Designing a nanobody against a bacterial DUF433 domain-containing protein

The target is a bacterial DUF433 domain-containing protein, possibly just one domain of it: MVTTGSGSELIVRKPRVQGGEPVIRGTRVPVRSIVIATQEYDGDLARVAHAFTIDEAAVRAALAYYERHTADIDRSIWEHEQAALS

The starting binder is a nanobody, numbered sequentially along its chain: QVQLQESGGGLVQAGGSLRLSCAASGSTFNIFRMGWYRQAPGKQRELVAHSARVRRPKYADSVKGRFTISRDNAKNTVYLQMNSLKPEDTAVYYCNATDFDSSGEEYDYWGQGTQVTVSS

Predicted structure:
């Protein structure tokens, strides 16, 4: 299980990780994926955490990030759906 | 691994209807989205419709109002009801299913495709 550190910023952007998308610190798991999985798994945060091998705290941090950046994350979801067409 | 088995394709006259089915089997626990893509000769494969477990279905503009996607999550099966078919709907229709890997990447599974031919 990947921990996200001792209480500093849990959501970070790194240029070479997921094209600069916001991710859980120390992982490649983007907020986009956590948002989709949370919706699709009926809000079962433990299931989401298990699927991505992260703490539930990290899942909650990603969801809090989404609340503050809803349009940005929704756009990223849309963009990835278009790119997955190929 | 996930295997997708498509059925329901065929030849139909313009204005007619077909219903496509696709059953997923294997390691299906994490599949969150299923859908249909199509590819006509000489064209790129395009999204027709997809449906997640919870999120609202999405359709290509060209099929809205004529095609309806539905899922039976207990059977891991997706359906595409195609009404008011037009010659331009002629294509190979591919079933698609998507899960997440542990690094948060989406992984797509594809069926072999089923031919739909709409004659005038």
């Amino acid at each position: 299980m990947v921990t996200t550190g001792s209480g500093s910023e849990l959501i970070v952007r790194k240029p070479r990780v997921q094209g600069g998308e916001p991710v859980i610190r120390g992982t490649r798991v983007p907020v986009r994926s956590i948002v989709i999985a949370t919706q699709e798994y009926d809000g079962d945060l433990a299931r989401v955490a298990h699927a991505f091998t992260i703490d539930e705290a990290a899942v909650r941090a990603a969801l809090a990030y989404y609340e503050r950046h809803t349009a940005d994350i929704d756009r990223s979801i849309w963009e990835h759906e278009q790119a997955a067409l190929s | 691994q996930v295997q997708l088995q498509e059925s329901g394709g065929g030849l139909v006259q313009a204005g007619g209807s077909l219903r496509l089915s696709c059953a997923a089997s294997g390691s299906t626990f994490n599949i969150f989205r299923m859908g249909w893509y199509r590819q006509a000769p000489g064209k790129q494969r395009e999204l027709v419709a997809h449906s997640a477990r919870v999120r609202r279905p999405k359709y290509a503009d060209s099929v809205k109002g004529r095609f309806t996607i539905s899922r039976d999550n207990a059977k891991n099966t997706v359906y595409l009801q195609m009404n008011s078919l037009k010659p331009e709907d002629t294509a190979v229709y591919y079933c698609n299913a998507t899960d997440f890997d542990s690094s948060g990447e989406e992984y797509d599974y594809w069926g072999q495709g089923t031919q739909v031919t709409v004659s005038s």

Every structure and every effect on binding described here is predicted by computation, not measured.

What happens when the binder takes F29Y in CDR1, with S103A and G104S in CDR3? The design ranks worse than the start, which remains the running best. Originally Phe29 rests against the target's Arg47 and hydrogen-bonds to it through the backbone, Ser103 grazes the target, and the backbone of Gly104 bonds to the target's Ser33. The variant has no reliable pose, so the mutations cannot be judged separately.

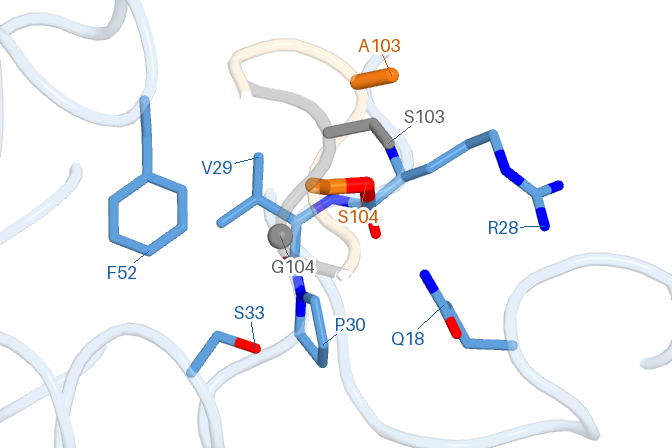
G104S and S103A near the target's Gln18, Pro30 and Ser33, with old side chains in gray, new ones in orange and target residues in blue. Each close-up shows one of several predicted models, with close polar atoms joined by dashes; some don't hold up in repeat predictions, and the text doesn't count them.

How do F29W, F32H and G104R fare together? They rank far worse and are dropped. The binder's Phe32 lies against the target's Ile36 and Glu40, and histidine offers a more polar ring there, while arginine puts a long, charged chain where glycine has none. Either might disturb the fit, but the variant's placement is too uncertain to tell.

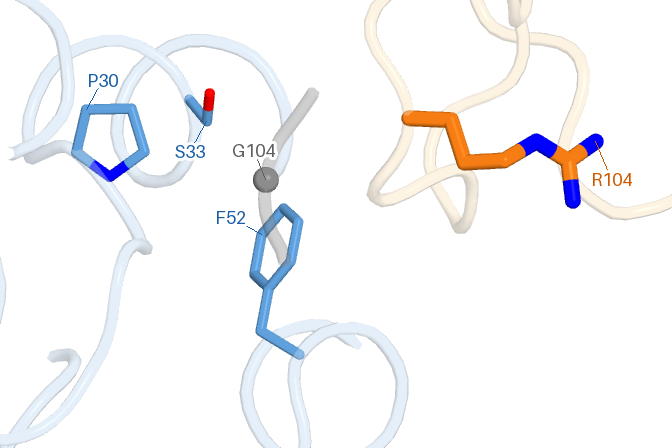
G104R near the target's Pro30, Ser33 and Phe52, with the variant laid onto the earlier pose.

What about adding charges to CDR3 with S102D and S103R? The pair underperforms in silico, and the start is kept. Both serines only brush the target, Ser102 near its Phe52 and Thr53, and Ser103 near its Gln18 and Arg28. An arginine beside Arg28 could be repelled, though no trustworthy pose supports that guess.

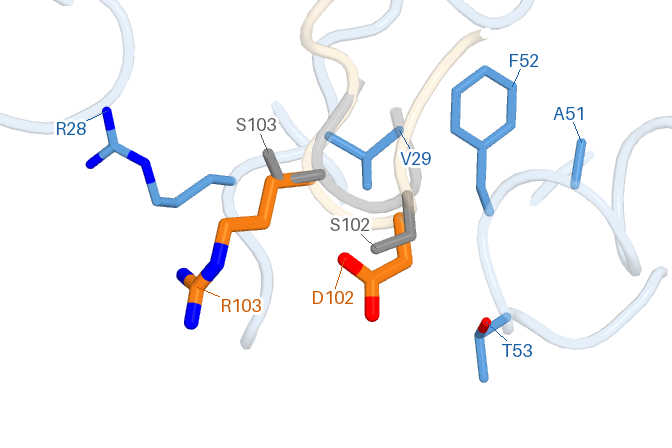
S103R and S102D near the target's Arg28, Val29, Phe52 and Thr53.

What does R53K do in CDR2? It is predicted to stabilize the complex and becomes the running best. Arg53 hydrogen-bonds to the target's Glu40 and forms a salt bridge with Asp42, but also sits near the like-charged Arg47. Lys53 keeps the bridge, the packing on Glu40 and its own backbone bond to it, without that close approach. The binder's Arg71 also gains a salt bridge to Glu40. Lysine's smaller tip may serve this acidic patch with less repulsion.

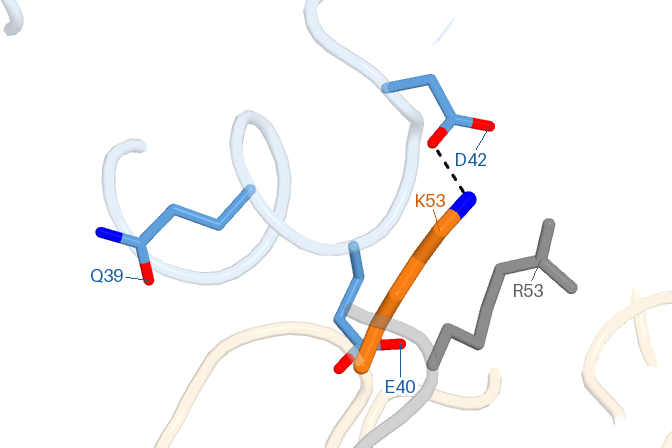
R53K beside the target's Gln39, Glu40 and Asp42.

Next, what comes of F29L, G104D and E105L? This step ranks far worse, gives no credible pose and is discarded. The binder's Glu105 had a hydrogen bond to the target's Gln18 and a salt bridge to Arg28, neither of which a leucine side chain can make. Position 29 also loses its ring and Gly104 gains a side chain, so the cause stays open.

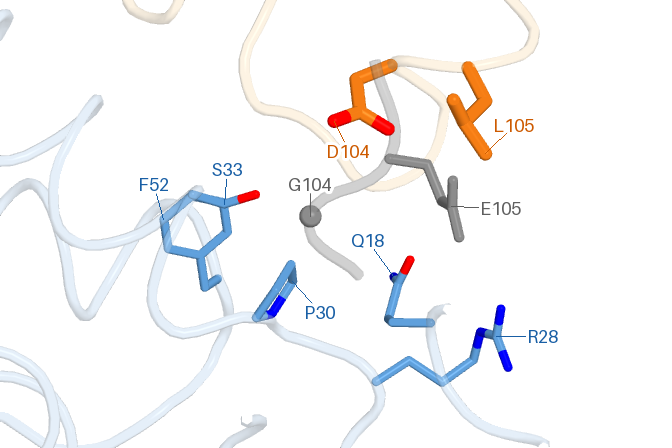
G104D and E105L near the target's Gln18, Arg28 and Ser33, with the variant laid onto the earlier pose.

How does the binder respond to N30S with K53R? It ranks worse, so Asn30 and Lys53 stay. Asn30 hydrogen-bonds to the target's Tyr41, which the shorter serine hardly reaches. The restored Arg53 still holds Glu40, but lacks the bridge to Asp42, and the binder's Arg71 loses its bridge too. This agrees with the earlier preference for lysine, though both mutations may contribute.

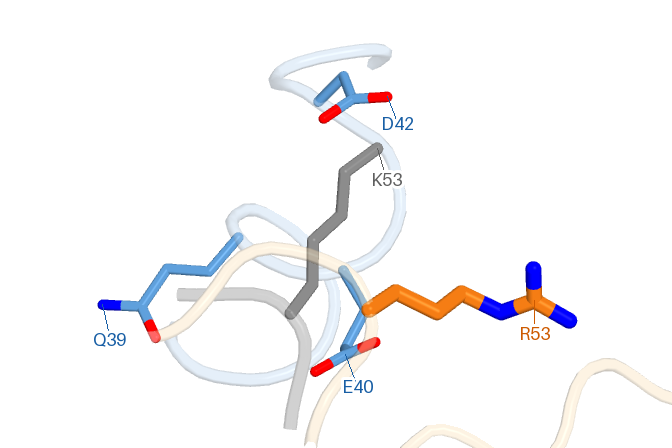
K53R beside the target's Gln39, Glu40 and Asp42.

What follows from F29W and K58L? The combination outperforms the running best in silico and replaces it. Trp29 keeps the backbone bond to the target's Arg47, though not the packing. In CDR2, Lys58 touched the target's Leu85, and Leu58 lies against both Leu85 and Glu81, while the binder's framework Leu47 gains contact with Ala84. Better nonpolar contact along this target helix may outweigh the salt bridges lost at the binder's Lys53 and Arg71.

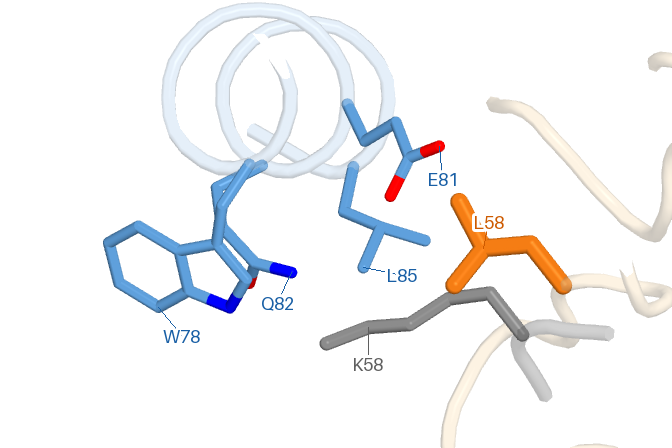
K58L near the target's Trp78, Glu81, Gln82 and Leu85.

Where do A52F, Y59F and D101T leave the design? It ranks better again, and all three are carried forward. The binder's Ala52 hardly reached the target's Glu40, whereas the phenylalanine ring packs against it, and Lys53 recovers its bridge to the target's Asp42. Binder positions 59 and 101 remain marginal contacts. Filling space beside Glu40 is the most visible explanation, but A52F is not tested alone.

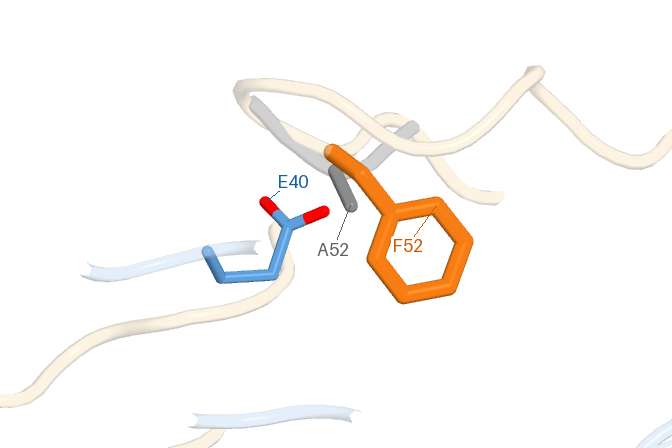
A52F beside the target's Glu40.

What is the effect of F32I, F100V and E105T? They are predicted to destabilize the complex greatly and are not kept. The binder's Phe100 spans the target's Ser33, Ile36, Ala37 and Phe52, of which valine reaches only Phe52. Ile32 keeps the target's Ile36 but trades Glu40 for Tyr41, Thr105 cannot bridge to Arg28, and Gly104 loses its bond to Ser33. These smaller side chains seem to leave the site underfilled.

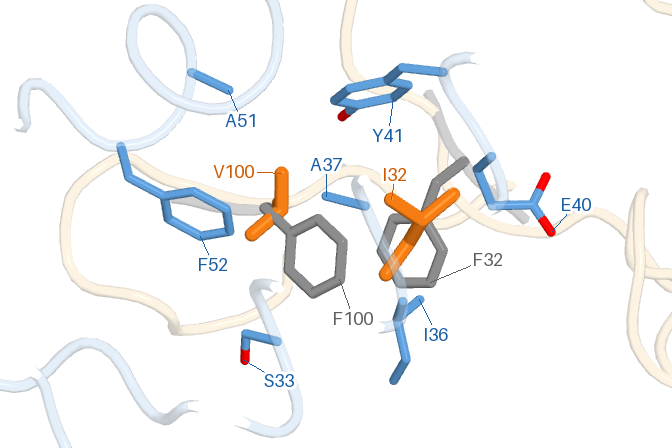
F100V and F32I near the target's Ser33, Ile36, Ala37, Glu40, Tyr41 and Phe52.

What does G104M do by itself? It ranks far worse, leaving the running best unchanged. Gly104 brings the binder's backbone up to the target's Ser33, and with methionine no dependable pose emerges. Here the loss belongs to a single position, which may lack room for a side chain or need a backbone shape that glycine adopts most easily.

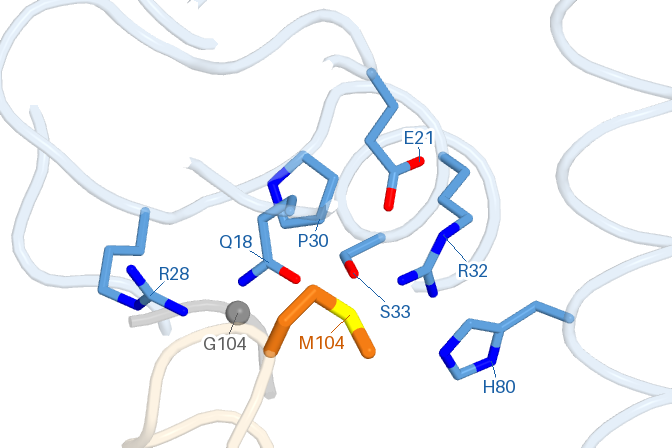
G104M near the target's Gln18, Arg28, Pro30 and Ser33.

How do V54A, D99N and S102E perform? They outperform the running best in silico and are all adopted. Where Ser102 only skimmed the target, the longer Glu102 packs on its Thr53 and hydrogen-bonds to it. Ala54 preserves valine's contacts with the target's Gln39 and Glu40, and position 99 makes no lasting contact either way. Elsewhere, Trp29 gains the target's Ala51, and the backbone of Ser103 bonds to Gln18. A better seated CDR3 is a plausible reason, though the credit cannot be divided.

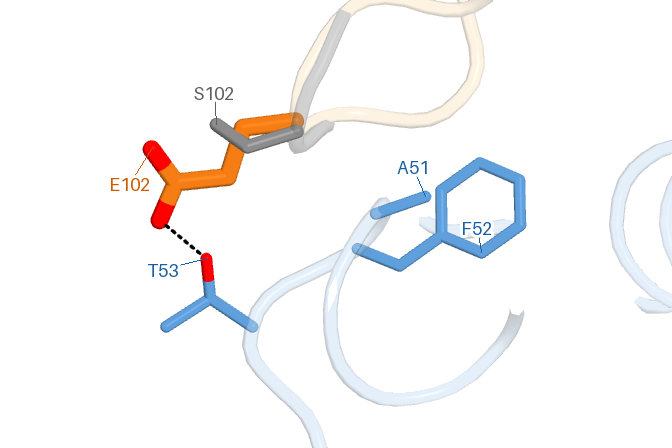
S102E near the target's Ala51, Phe52 and Thr53.

What happens with F59P and S103H? The design ranks far worse, and both are rejected. His103 retains the backbone bond to the target's Gln18, and Pro59 gives up only a faint touch on Leu85, so the contacts do not explain the drop. Proline might distort the binder's own backbone.

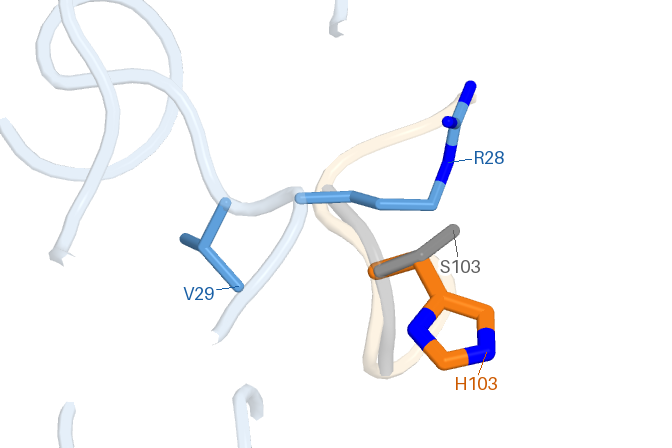
S103H near the target's Arg28 and Val29.

What if F100S is made alone? A large destabilization is predicted, so Phe100 stays. Its ring covers a mostly nonpolar patch formed by the target's Ser33, Ile36, Ala37 and Phe52, and the serine variant finds no convincing pose. Together with the earlier valine variant, this suggests that the patch needs a large hydrophobic side chain.

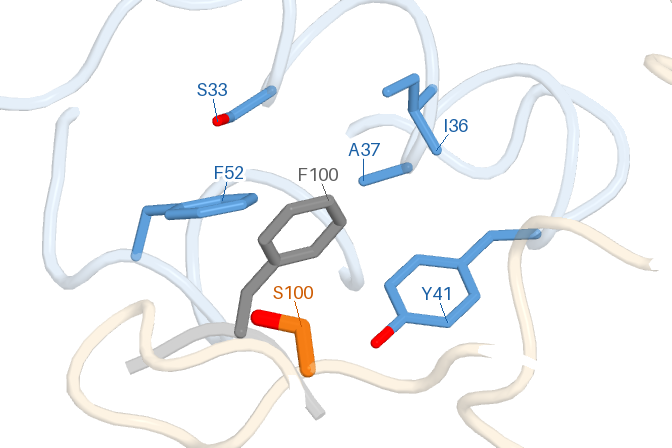
F100S near the target's Ser33, Ile36, Ala37, Tyr41 and Phe52.

How does the complex take I31Y, F52L and L58G? It ranks far worse, and the mutations are set aside. The binder shifts on the target: Leu52 lies on the target's Ile36 instead of Glu40, Gly58 loses Glu81, and Tyr31 finds no steady partner. Trp29 lets go of the target's Arg47 and His50. New contacts appear elsewhere, but apparently do not repay these losses.

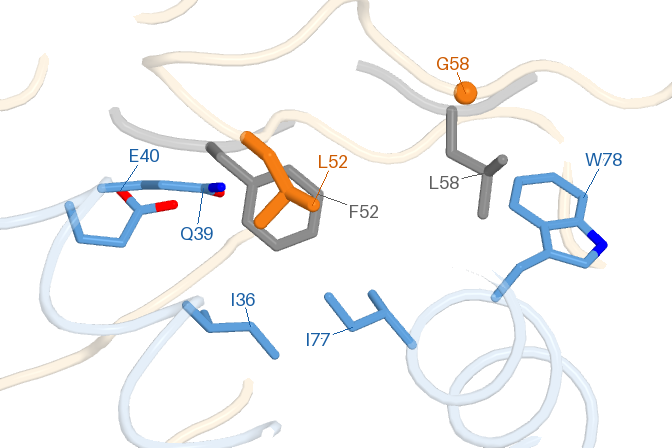
F52L and L58G near the target's Ile36, Glu40 and Trp78, with the old binder laid onto the new pose.

And what of G104Y alone? It underperforms by a wide margin in silico, and glycine is retained. As with methionine, the modelling cannot place the binder with confidence. A bulky ring probably cannot fit where the binder's backbone meets the target's Ser33.

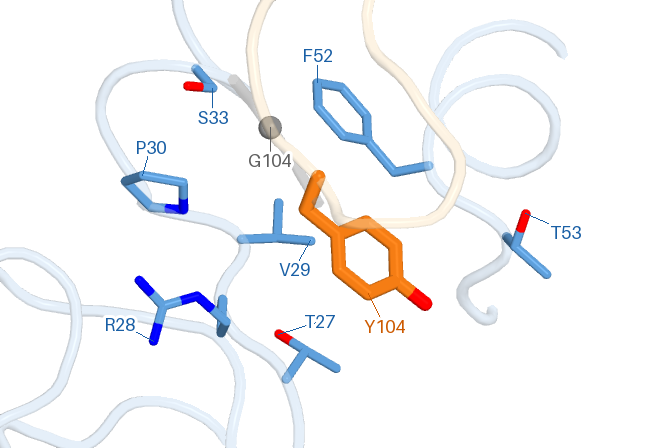
G104Y near the target's Val29, Pro30, Ser33 and Phe52.

What results from W29F, L58K and T101D, which restore three starting residues? The variant ranks far worse and is not adopted. Phe29 keeps the backbone bond to the target's Arg47 but loses tryptophan's packing on Arg47, His50 and Ala51. Lys58 still touches the target's Glu81, and position 101 stays peripheral, while the binder's Leu47 loses Ala84 and Arg55 loses its bond to Gln39. The broader tryptophan ring probably matters in this design, although it is not isolated.

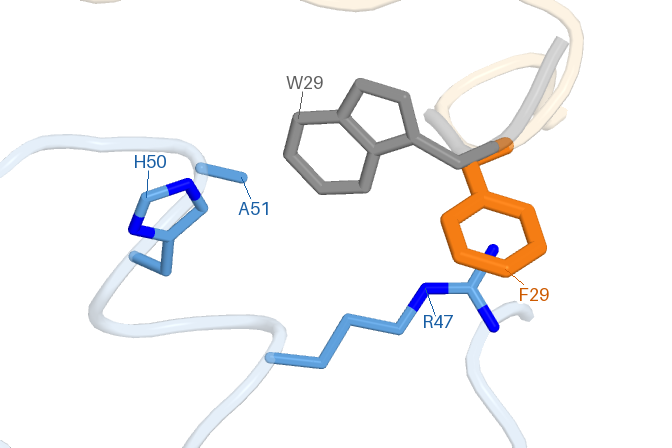
W29F beside the target's Arg47, His50 and Ala51.

How does the smaller change G104S fare on its own? It too ranks far worse and is dropped. Ser104 does hydrogen-bond to the target's Ser33 and packs on Val29 and Phe52, but the backbone bonds from binder position 104 to Ser33 and from Ser103 to Gln18 disappear. Even a small side chain seems to displace the loop, and the added contacts do not compensate.

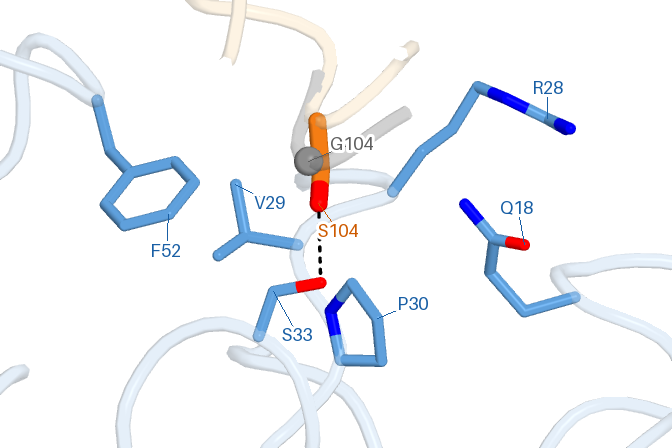
G104S near the target's Gln18, Val29, Ser33 and Phe52.

What do R55K and L58F bring? They are predicted to destabilize the complex, so the running best stands. Arg55 hydrogen-bonds to the target's Gln39, bonds through its backbone to Glu40 and forms a salt bridge with Glu81, while Lys55 makes only glancing contact. Phe58 rests on the target's Leu85 instead of Glu81, whose bridge passes to the binder's Arg33. Arginine's branched tip may reach several partners in a way that lysine cannot.

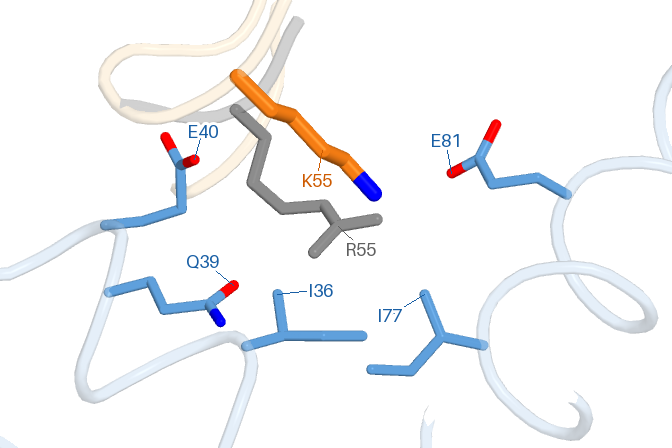
R55K near the target's Gln39, Glu40, Ile77 and Glu81.

What happens when A54N is paired with E102T? The design ranks about the same, and the running best is kept. Asn54 adds hydrogen bonds to the target's Asp42 and the backbone of Gln39, while the shorter Thr102 loses glutamate's hold on Thr53. A gain and a loss may cancel, or neither may matter much.

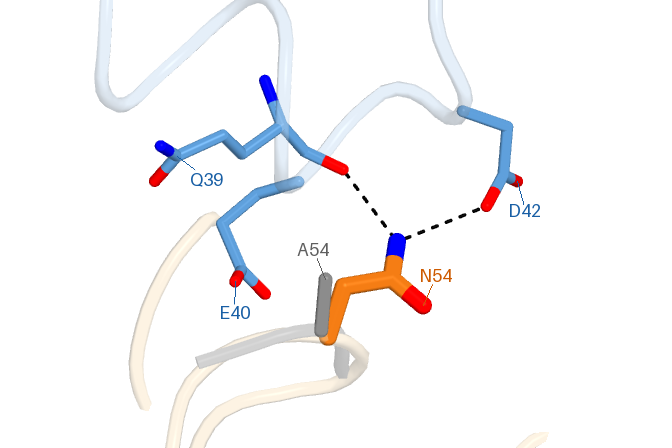
A54N beside the target's Gln39, Glu40 and Asp42.

The overall best is the design reached with V54A, D99N and S102E, which also carries F29W, A52F, R53K, K58L, Y59F and D101T. It ranks far better than the start, and its interface is predicted with confidence.

Its sequence is: QVQLQESGGGLVQAGGSLRLSCAASGSTWNIFRMGWYRQAPGKQRELVAHSFKARRPLFADSVKGRFTISRDNAKNTVYLQMNSLKPEDTAVYYCNATNFTESGEEYDYWGQGTQVTVSS

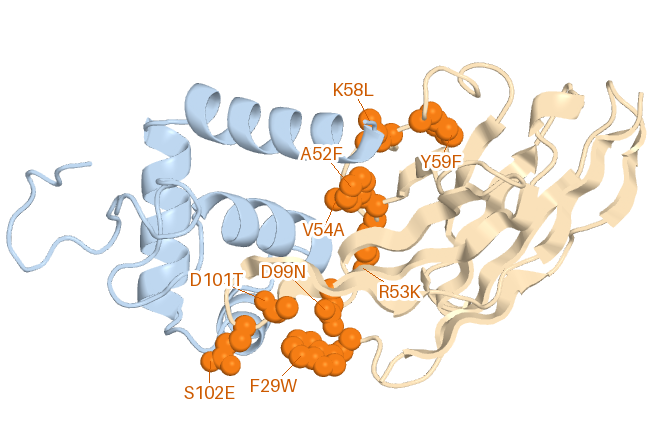
The whole final complex, with the target in pale blue, the binder in pale orange and side chains that differ from the start as orange spheres.

For this target, the predictions most clearly favor two CDR3 residues: a large hydrophobic ring at binder position 100, covering the target's Ser33, Ile36, Ala37 and Phe52, and glycine at 104, whose backbone meets Ser33. Around them, the binder's Glu102 reaches the target's Thr53, the backbone of Ser103 bonds to Gln18, and Glu105 pairs with Arg28.

In CDR2, the predictions favor positive charges facing the target's acidic residues, with lysine at 53 for Asp42 and arginine at 55 for Gln39 and Glu81. Backbone bonds from binder positions 53 to 55 hold the target's Glu40, against which the binder's Phe32 and Phe52 pack, and position 54 appears to tolerate several side chains. In CDR1, the favored residues are tryptophan at 29, across the target's Arg47, His50 and Ala51, and asparagine at 30, beside Tyr41. The binder's Leu47 and Leu58 cover the target helix from Glu81 to Leu85. Apart from the lysine, these preferences rest on modelled contacts and combined mutations, so they are less certain.

The predictions argue most strongly against adding a side chain at binder position 104 or shrinking Phe100. More tentatively, they discourage smaller side chains at 29, 32 and 52, proline at 59, and giving up the charged contacts of Arg55 and Glu105.